Nanobody substitutions against adenosylmethionine decarboxylase

The target is adenosylmethionine decarboxylase from Actinomycetota, possibly a single domain of it: MRLYAMDAWVRRPAVLTDVGTLRTSMYAAAEAGGATVVGEEFFVFPNGAVTGVLVLAQSHLSIHTWPELSLANVDLLSYGELRGDVVLRVLEERLDVERMNVTCIERAVG

The starting nanobody, numbered sequentially along its chain: EVQLVESGGGVVQPGGSLRLSCVASRIIVGNSRMAWYRQTPGNQRDWLATIYPGDFTVYADSVKGRFTVSRDNAKNTVYLQMNSLRPEDTALYYCRDSLNNYWGQGTLVTVSS

Backbone model:
Amino acid sequence: MRLYAMDAWVRRPAVLTDVGTLRTSMYAAAEAGGATVVGEEFFVFPNGAVTGVLVLAQSHLSIHTWPELSLANVDLLSYGELRGDVVLRVLEERLDVERMNVTCIERAVG
Amino acid sequence: EVQLVESGGGVVQPGGSLRLSCVASRIIVGNSRMAWYRQTPGNQRDWLATIYPGDFTVYADSVKGRFTVSRDNAKNTVYLQMNSLRPEDTALYYCRDSLNNYWGQGTLVTVSS
């Protein structure tokens, strides 16, 4: 099981305060990677920043946006058939990412 | 046992339209995460669209604006309306109950002159 941590700098920070677009982008990324979304929670802060989590079947996908830094921090726990590379690529495309950094950590499954 | 039966595939010219149907048994599509996929020979199944309870829909970029997923709860049926079809849309199309991982047998769509 792998935990992906992506730091993504976006070309147009307006997307980072658009909870509707962020939500739809995360659903599309999760679906494209083969995940099943079973729950969600999104919160919009007074400055427009967004924290969002999708509950995946035995996994998760989360985002924290920093509009003032043009930055999104994304966490993906990936295992089994889930294509973590596909999830991150869909997010990169949909958020119009200019630059990103990805760290991957192995997680125990038992 | 859950069964998903796709129909409505066929041969159509580029720019044409088709509507696929997926009739479900032993599940209630209105309470389910129902998805459409397609597959070409030698490739993995590609996700196209998902409809969630409450009629929230999500599309792959390759079909957004051309394809529409919908459902009729009274008929326990999910639809895929495909417009502006292109030769690259030629594939075997599958309906899926995503959470329970049930797949239909597929319906073939061919887009050619």

All structures and binding effects described here were computed, and none was measured.

Mutant 1. S98K/L99I, in the binder's CDR3, made the modelled interaction much weaker than in the starting design. S98 had formed a backbone hydrogen bond with T36 in a target loop, and L99 had packed against the same residue. The mutant had no reliable pose, so the effects of the long, charged lysine and the differently branched isoleucine could not be told apart.

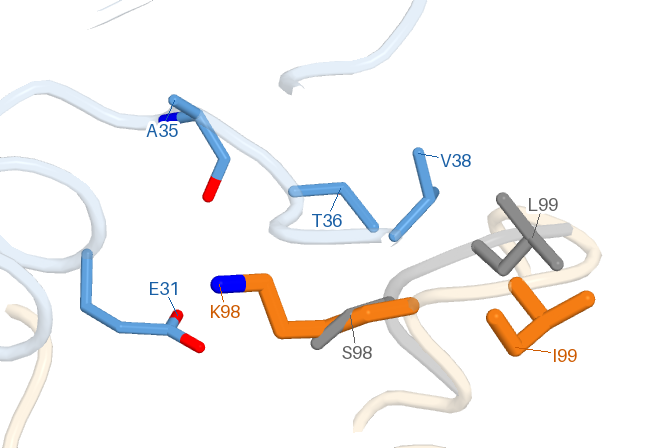
S98K/L99I overlaid on the earlier pose near target E31, A35, T36 and V38, with old side chains gray, new ones orange and target residues blue. Dashes in these pictures mark polar contacts in a single prediction; the text goes by what most predictions agree on, which may be fewer bonds.

Mutant 2. With F56W/V58I in CDR2, the modelled interaction weakened sharply. Binder F56 had rested against R23 and Y27 of a target helix, and V58 against Y27 and A28. Both substitutions kept the hydrophobic character but added bulk, which this surface may have lacked room for. No dependable placement emerged to check that idea.

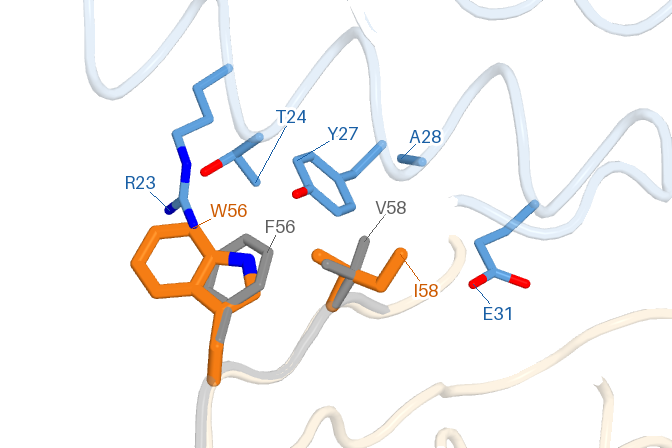
F56W/V58I overlaid on the earlier pose, with target R23, T24, Y27, A28 and E31.

Mutant 3. R33Q/S98K/L99I strengthened the modelled interaction and became the best design so far. In CDR1, Q33 kept the hydrogen bond that R33 had made to the backbone of target V37. Binder K98 formed a salt bridge with target E31, hydrogen-bonded to the A35 backbone and packed against E31 and T36, while I99 only grazed T36. The sole difference from mutant 1 was R33Q, so glutamine made the CDR3 pair workable, perhaps by removing a bulky positive charge that competed with the lysine.

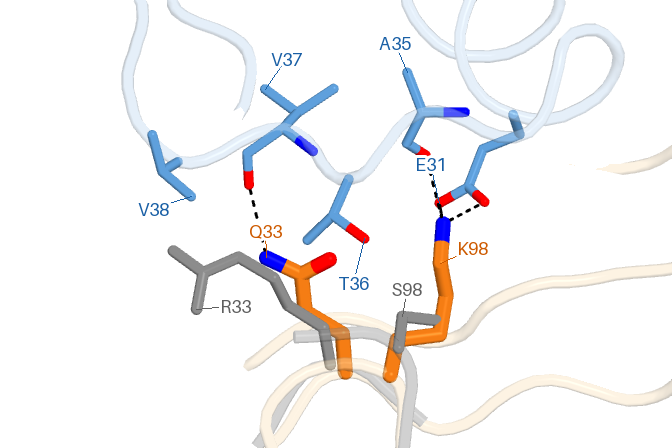
R33Q and S98K with target E31, A35, T36, V37 and V38.

Mutant 4. T50Y/F56E, both in CDR2, left the modelled interaction far weaker than in the best design so far. The small binder T50 had both hydrogen-bonded to and packed against target E31, and a tyrosine ring may not have fitted that space. Glutamate at 56 removed the aromatic surface that had met target R23 and Y27. Either could have accounted for the lack of a credible pose.

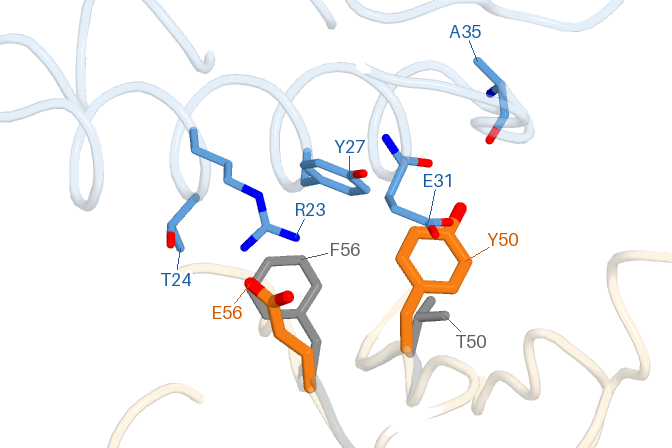
T50Y/F56E overlaid on the earlier pose, with target R23, T24, Y27, E31 and A35.

Mutant 5. After Y52A/Y59D in CDR2, the modelled interaction was much weaker. Binder Y52 had done two jobs, packing against target Y27 and hydrogen-bonding to E31, and alanine's methyl group could replace neither the ring nor the hydroxyl. Binder Y59 had reached target R94 through its backbone, which any aspartate also has. That made Y52A the likelier cause, although the mutant could not be placed with confidence.

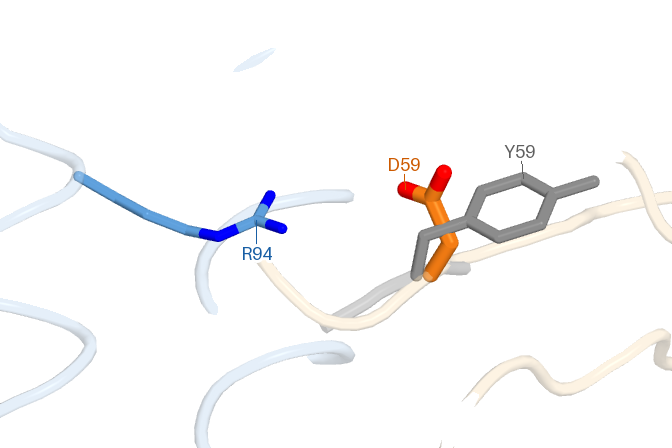
Y59D shown with target R94.

Mutant 6. The CDR3 pair K98H/I99V weakened the modelled interaction greatly. Binder H98 only brushed target E31 and T36, having lost lysine's salt bridge to E31 and its hydrogen bond to the A35 backbone. V99 made no lasting contact, though I99 had contributed little. Histidine is shorter than lysine and mostly uncharged at neutral pH, so the loss of reach and charge was the most plausible explanation.

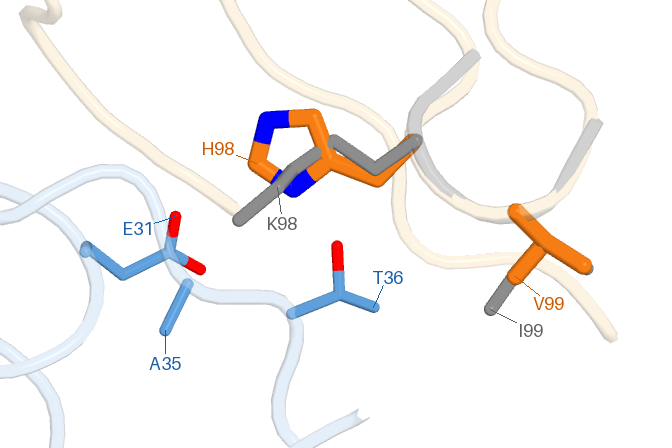
K98H/I99V with target E31, A35 and T36.

Mutant 7. Y52L/F56L/I99V also gave a far weaker modelled interaction. Leucine kept both CDR2 positions hydrophobic, but it offered no flat ring to target Y27 or R23 and could not hydrogen-bond to E31 as binder Y52 had. In CDR3, valine shortened a side chain that had scarcely met target T36. No trustworthy pose remained, suggesting that hydrophobicity alone might not suffice here.

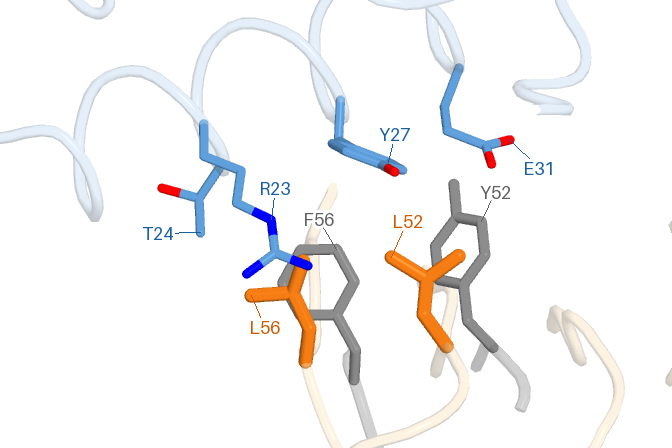
Y52L and F56L with target R23, T24, Y27 and E31.

Mutant 8. For T50R/Y52Q/F56L, the modelled interaction dropped steeply. In principle, arginine could pair with target E31 and glutamine could hydrogen-bond to it, but the binder found no convincing position. Arginine is far longer than T50, and binder K98 already supplied a positive partner for E31. Both rings that had packed against target Y27 were gone too, so no single substitution could be blamed.

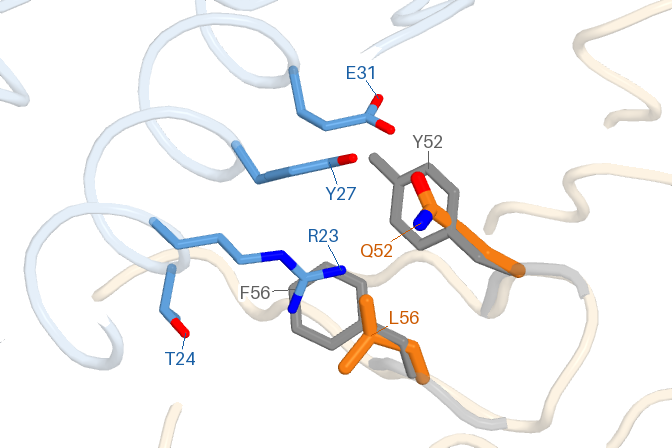
Y52Q and F56L overlaid on the earlier pose, with target R23, T24, Y27 and E31.

Mutant 9. G54K/Y59D in CDR2 made the modelled interaction stronger, and both substitutions were carried forward in the best design so far. Binder position 54 had no persistent target contact as glycine or lysine, and D59 kept the backbone hydrogen bond to target R94. The contacts therefore did not explain the gain, though a negative charge in the vicinity of R94 may have helped. That D59 was tolerated here pointed further toward Y52A as the problem in mutant 5.

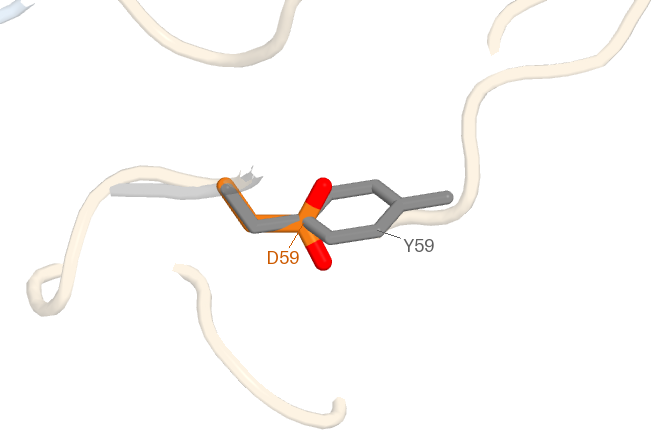
Y59D, with no target residue near enough to be drawn.

Mutant 10. I28N/N100G left the modelled interaction essentially unchanged. Neither binder position, 28 in CDR1 or 100 in CDR3, touched the target consistently before or after. A more polar side chain at one and a more flexible backbone at the other thus had little net effect, and the pair was not kept.

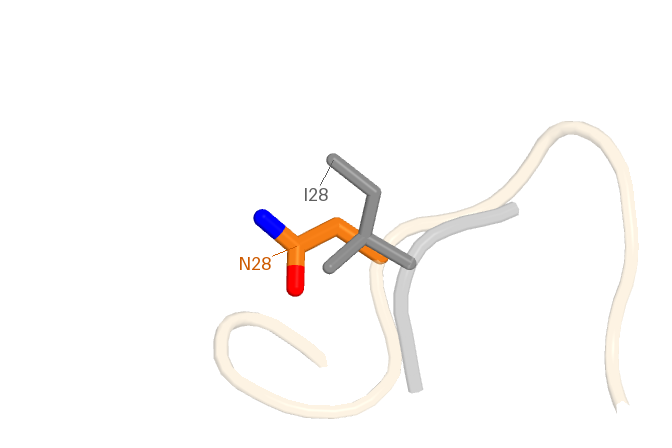
I28N, with no target residue within drawing range.

Mutant 11. Combining F56W/V58I/K98R made the modelled interaction much weaker. Binder F56 had packed against target R23 and Y27, while V58 now lay only lightly against the helix. Arginine preserved the charge at 98, but its broad, flat tip might not have met target E31 and the A35 backbone as lysine's compact amino group did. The pose was uncertain, and since the CDR2 pair had already fared badly in mutant 2, little could be concluded about arginine itself.

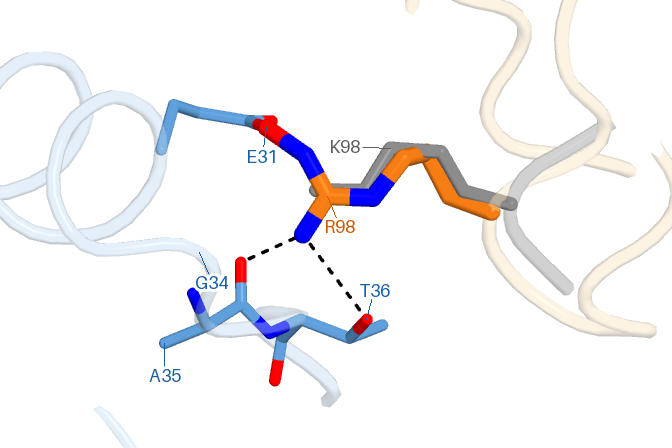
K98R with target E31, G34, A35 and T36.

Mutant 12. T50D/D59L produced a large weakening of the modelled interaction. Aspartate put a negative charge where binder T50 had hydrogen-bonded to target E31, probably turning an attraction into a repulsion. Leucine at 59 could in principle have kept the backbone bond to target R94, but it gave up the acidic side chain. With no settled pose, both explanations remained inferences.

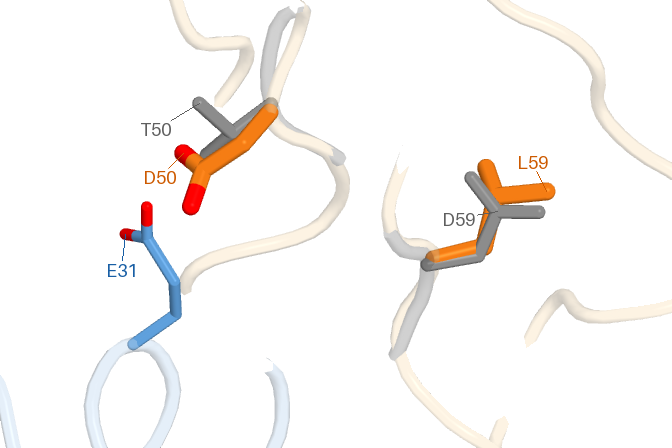
T50D/D59L overlaid on the earlier pose, with target E31.

Mutant 13. Under Y52H/F56Q, the modelled interaction became far weaker. Histidine retained a ring and the ability to hydrogen-bond, but it is shorter than binder Y52 and may not have spanned target Y27 and E31. Glutamine replaced the F56 ring against target R23 and Y27 with a flexible, polar chain. The complex again lacked a well-defined arrangement.

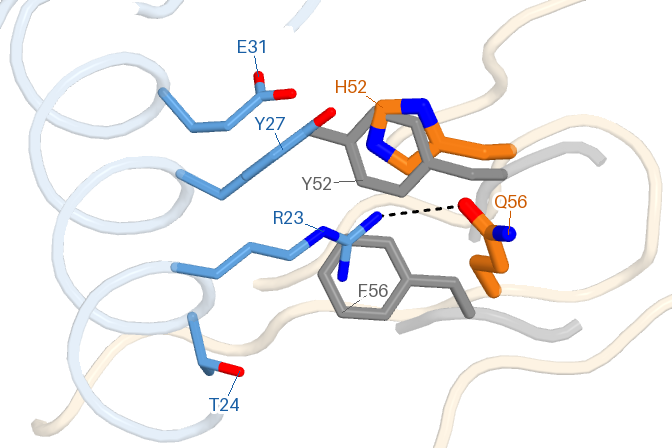
Y52H/F56Q with target R23, T24, Y27 and E31.

Mutant 14. T50G/Y52N/F56W weakened the modelled interaction severely. Glycine removed the binder T50 side chain that had met target E31, asparagine offered much less reach and packing surface than Y52, and tryptophan enlarged the ring beside target R23 and Y27. No reliable pose was found. Both smaller and larger residues had now accompanied losses at these positions, consistent with a need for a close fit.

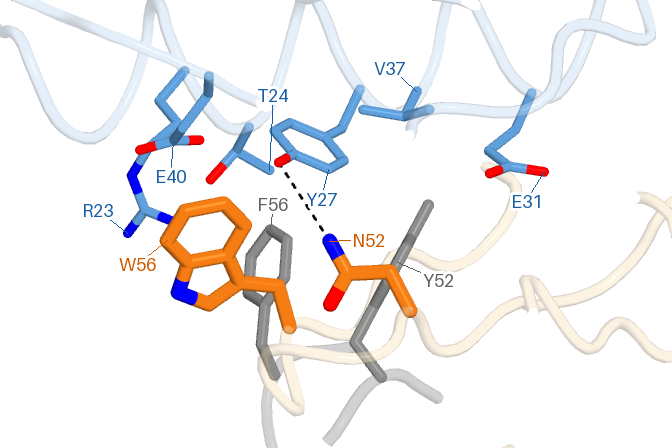
Y52N and F56W with target R23, T24, Y27, E31, V37 and E40.

Mutant 15. With I28N/S32A in CDR1, the modelled interaction grew stronger, and this became the best design so far. Neither binder position had a steady target contact before or after, and binder K98 even lost its packing against target E31, while keeping the salt bridge. The contacts gave no reason for the gain. An effect on loop shape was possible, and mutant 10 hinted that I28N was not enough, but neither substitution was tested alone.

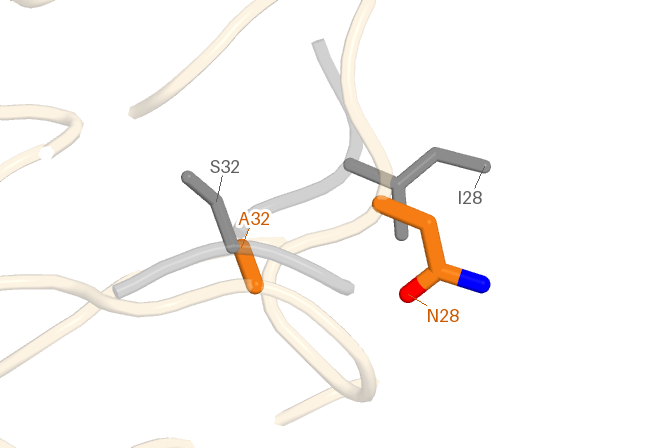
I28N/S32A, with no target residue close enough to show.

Mutant 16. Q33R/D59Y/I99L restored three starting residues, and the modelled interaction became much weaker. Binder Q33 and D59 had hydrogen-bonded to target V37 and R94, and I99 had lightly touched T36, V37 and V38. The restored residues had all made contacts in the starting design, yet now no dependable pose formed. As in mutant 1, binder R33 was present together with K98, which supported the idea that the two were incompatible, without isolating it.

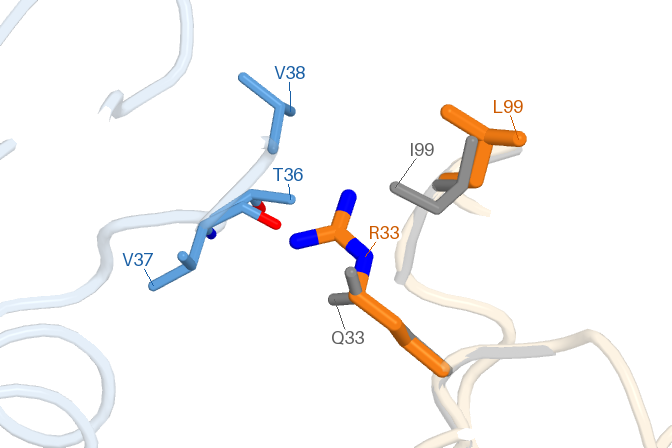
Q33R and I99L overlaid on the earlier pose, with target T36, V37 and V38.

Mutant 17. Y52W/V58W/I99T resulted in a far weaker modelled interaction. Binder Y52 and V58 had both packed against target Y27, and two tryptophans may have crowded that helix while sacrificing the Y52 hydroxyl bond to E31. Threonine made the lightly engaged position 99 smaller and more polar. The mutant could not be positioned reliably, so the three effects stayed entangled.

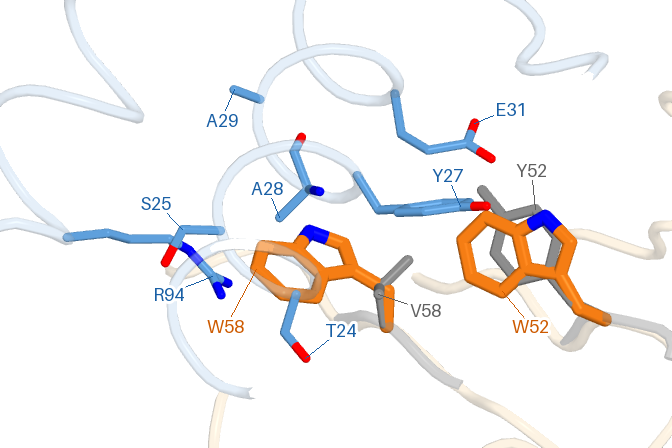
Y52W and V58W overlaid on the earlier pose, with target T24, Y27, A28, E31 and R94 among the residues drawn.

The best design overall was mutant 15, carrying I28N/S32A/R33Q/G54K/Y59D/S98K/L99I. Its modelled interaction was far stronger than that of the starting design, and its interface was predicted with confidence.

Final sequence: EVQLVESGGGVVQPGGSLRLSCVASRINVGNAQMAWYRQTPGNQRDWLATIYPKDFTVDADSVKGRFTVSRDNAKNTVYLQMNSLRPEDTALYYCRDKINNYWGQGTLVTVSS

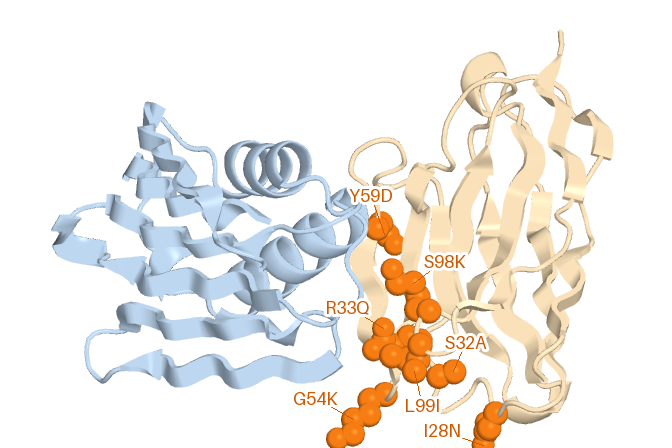
The final complex, with the target pale blue, the binder pale orange and the side chains that differ from the start as orange spheres.

The predictions favor a binder that fits closely against the target helix bearing R23, Y27, A28 and E31. That means a small hydroxyl side chain at binder position 50 for E31, tyrosine at 52 to join Y27 and E31, phenylalanine at 56 against R23 and Y27, and a compact valine at 58. Every mutant that altered these positions had a much weaker modelled interaction, although each carried several substitutions. Framework W47, never varied, packed against target A28, E31 and A32.

At the neighbouring target loop, the predictions favor lysine at binder 98, reaching E31, A35 and T36, together with neutral glutamine at 33 for the V37 backbone. Position 99 made only light contact. Target R94 was held by the backbone of binder 59, where aspartate was retained, and by a salt bridge from framework D61, which was never varied and also lay near the like-charged target E93. The retained N28, A32 and K54 of the binder had no clear contact role.

The changes to avoid, on these predictions, are removing or enlarging the rings at binder 52 and 56, adding bulk at 50 or 58, placing an acid beside target E31, shortening and neutralizing K98, and pairing that lysine with arginine at 33.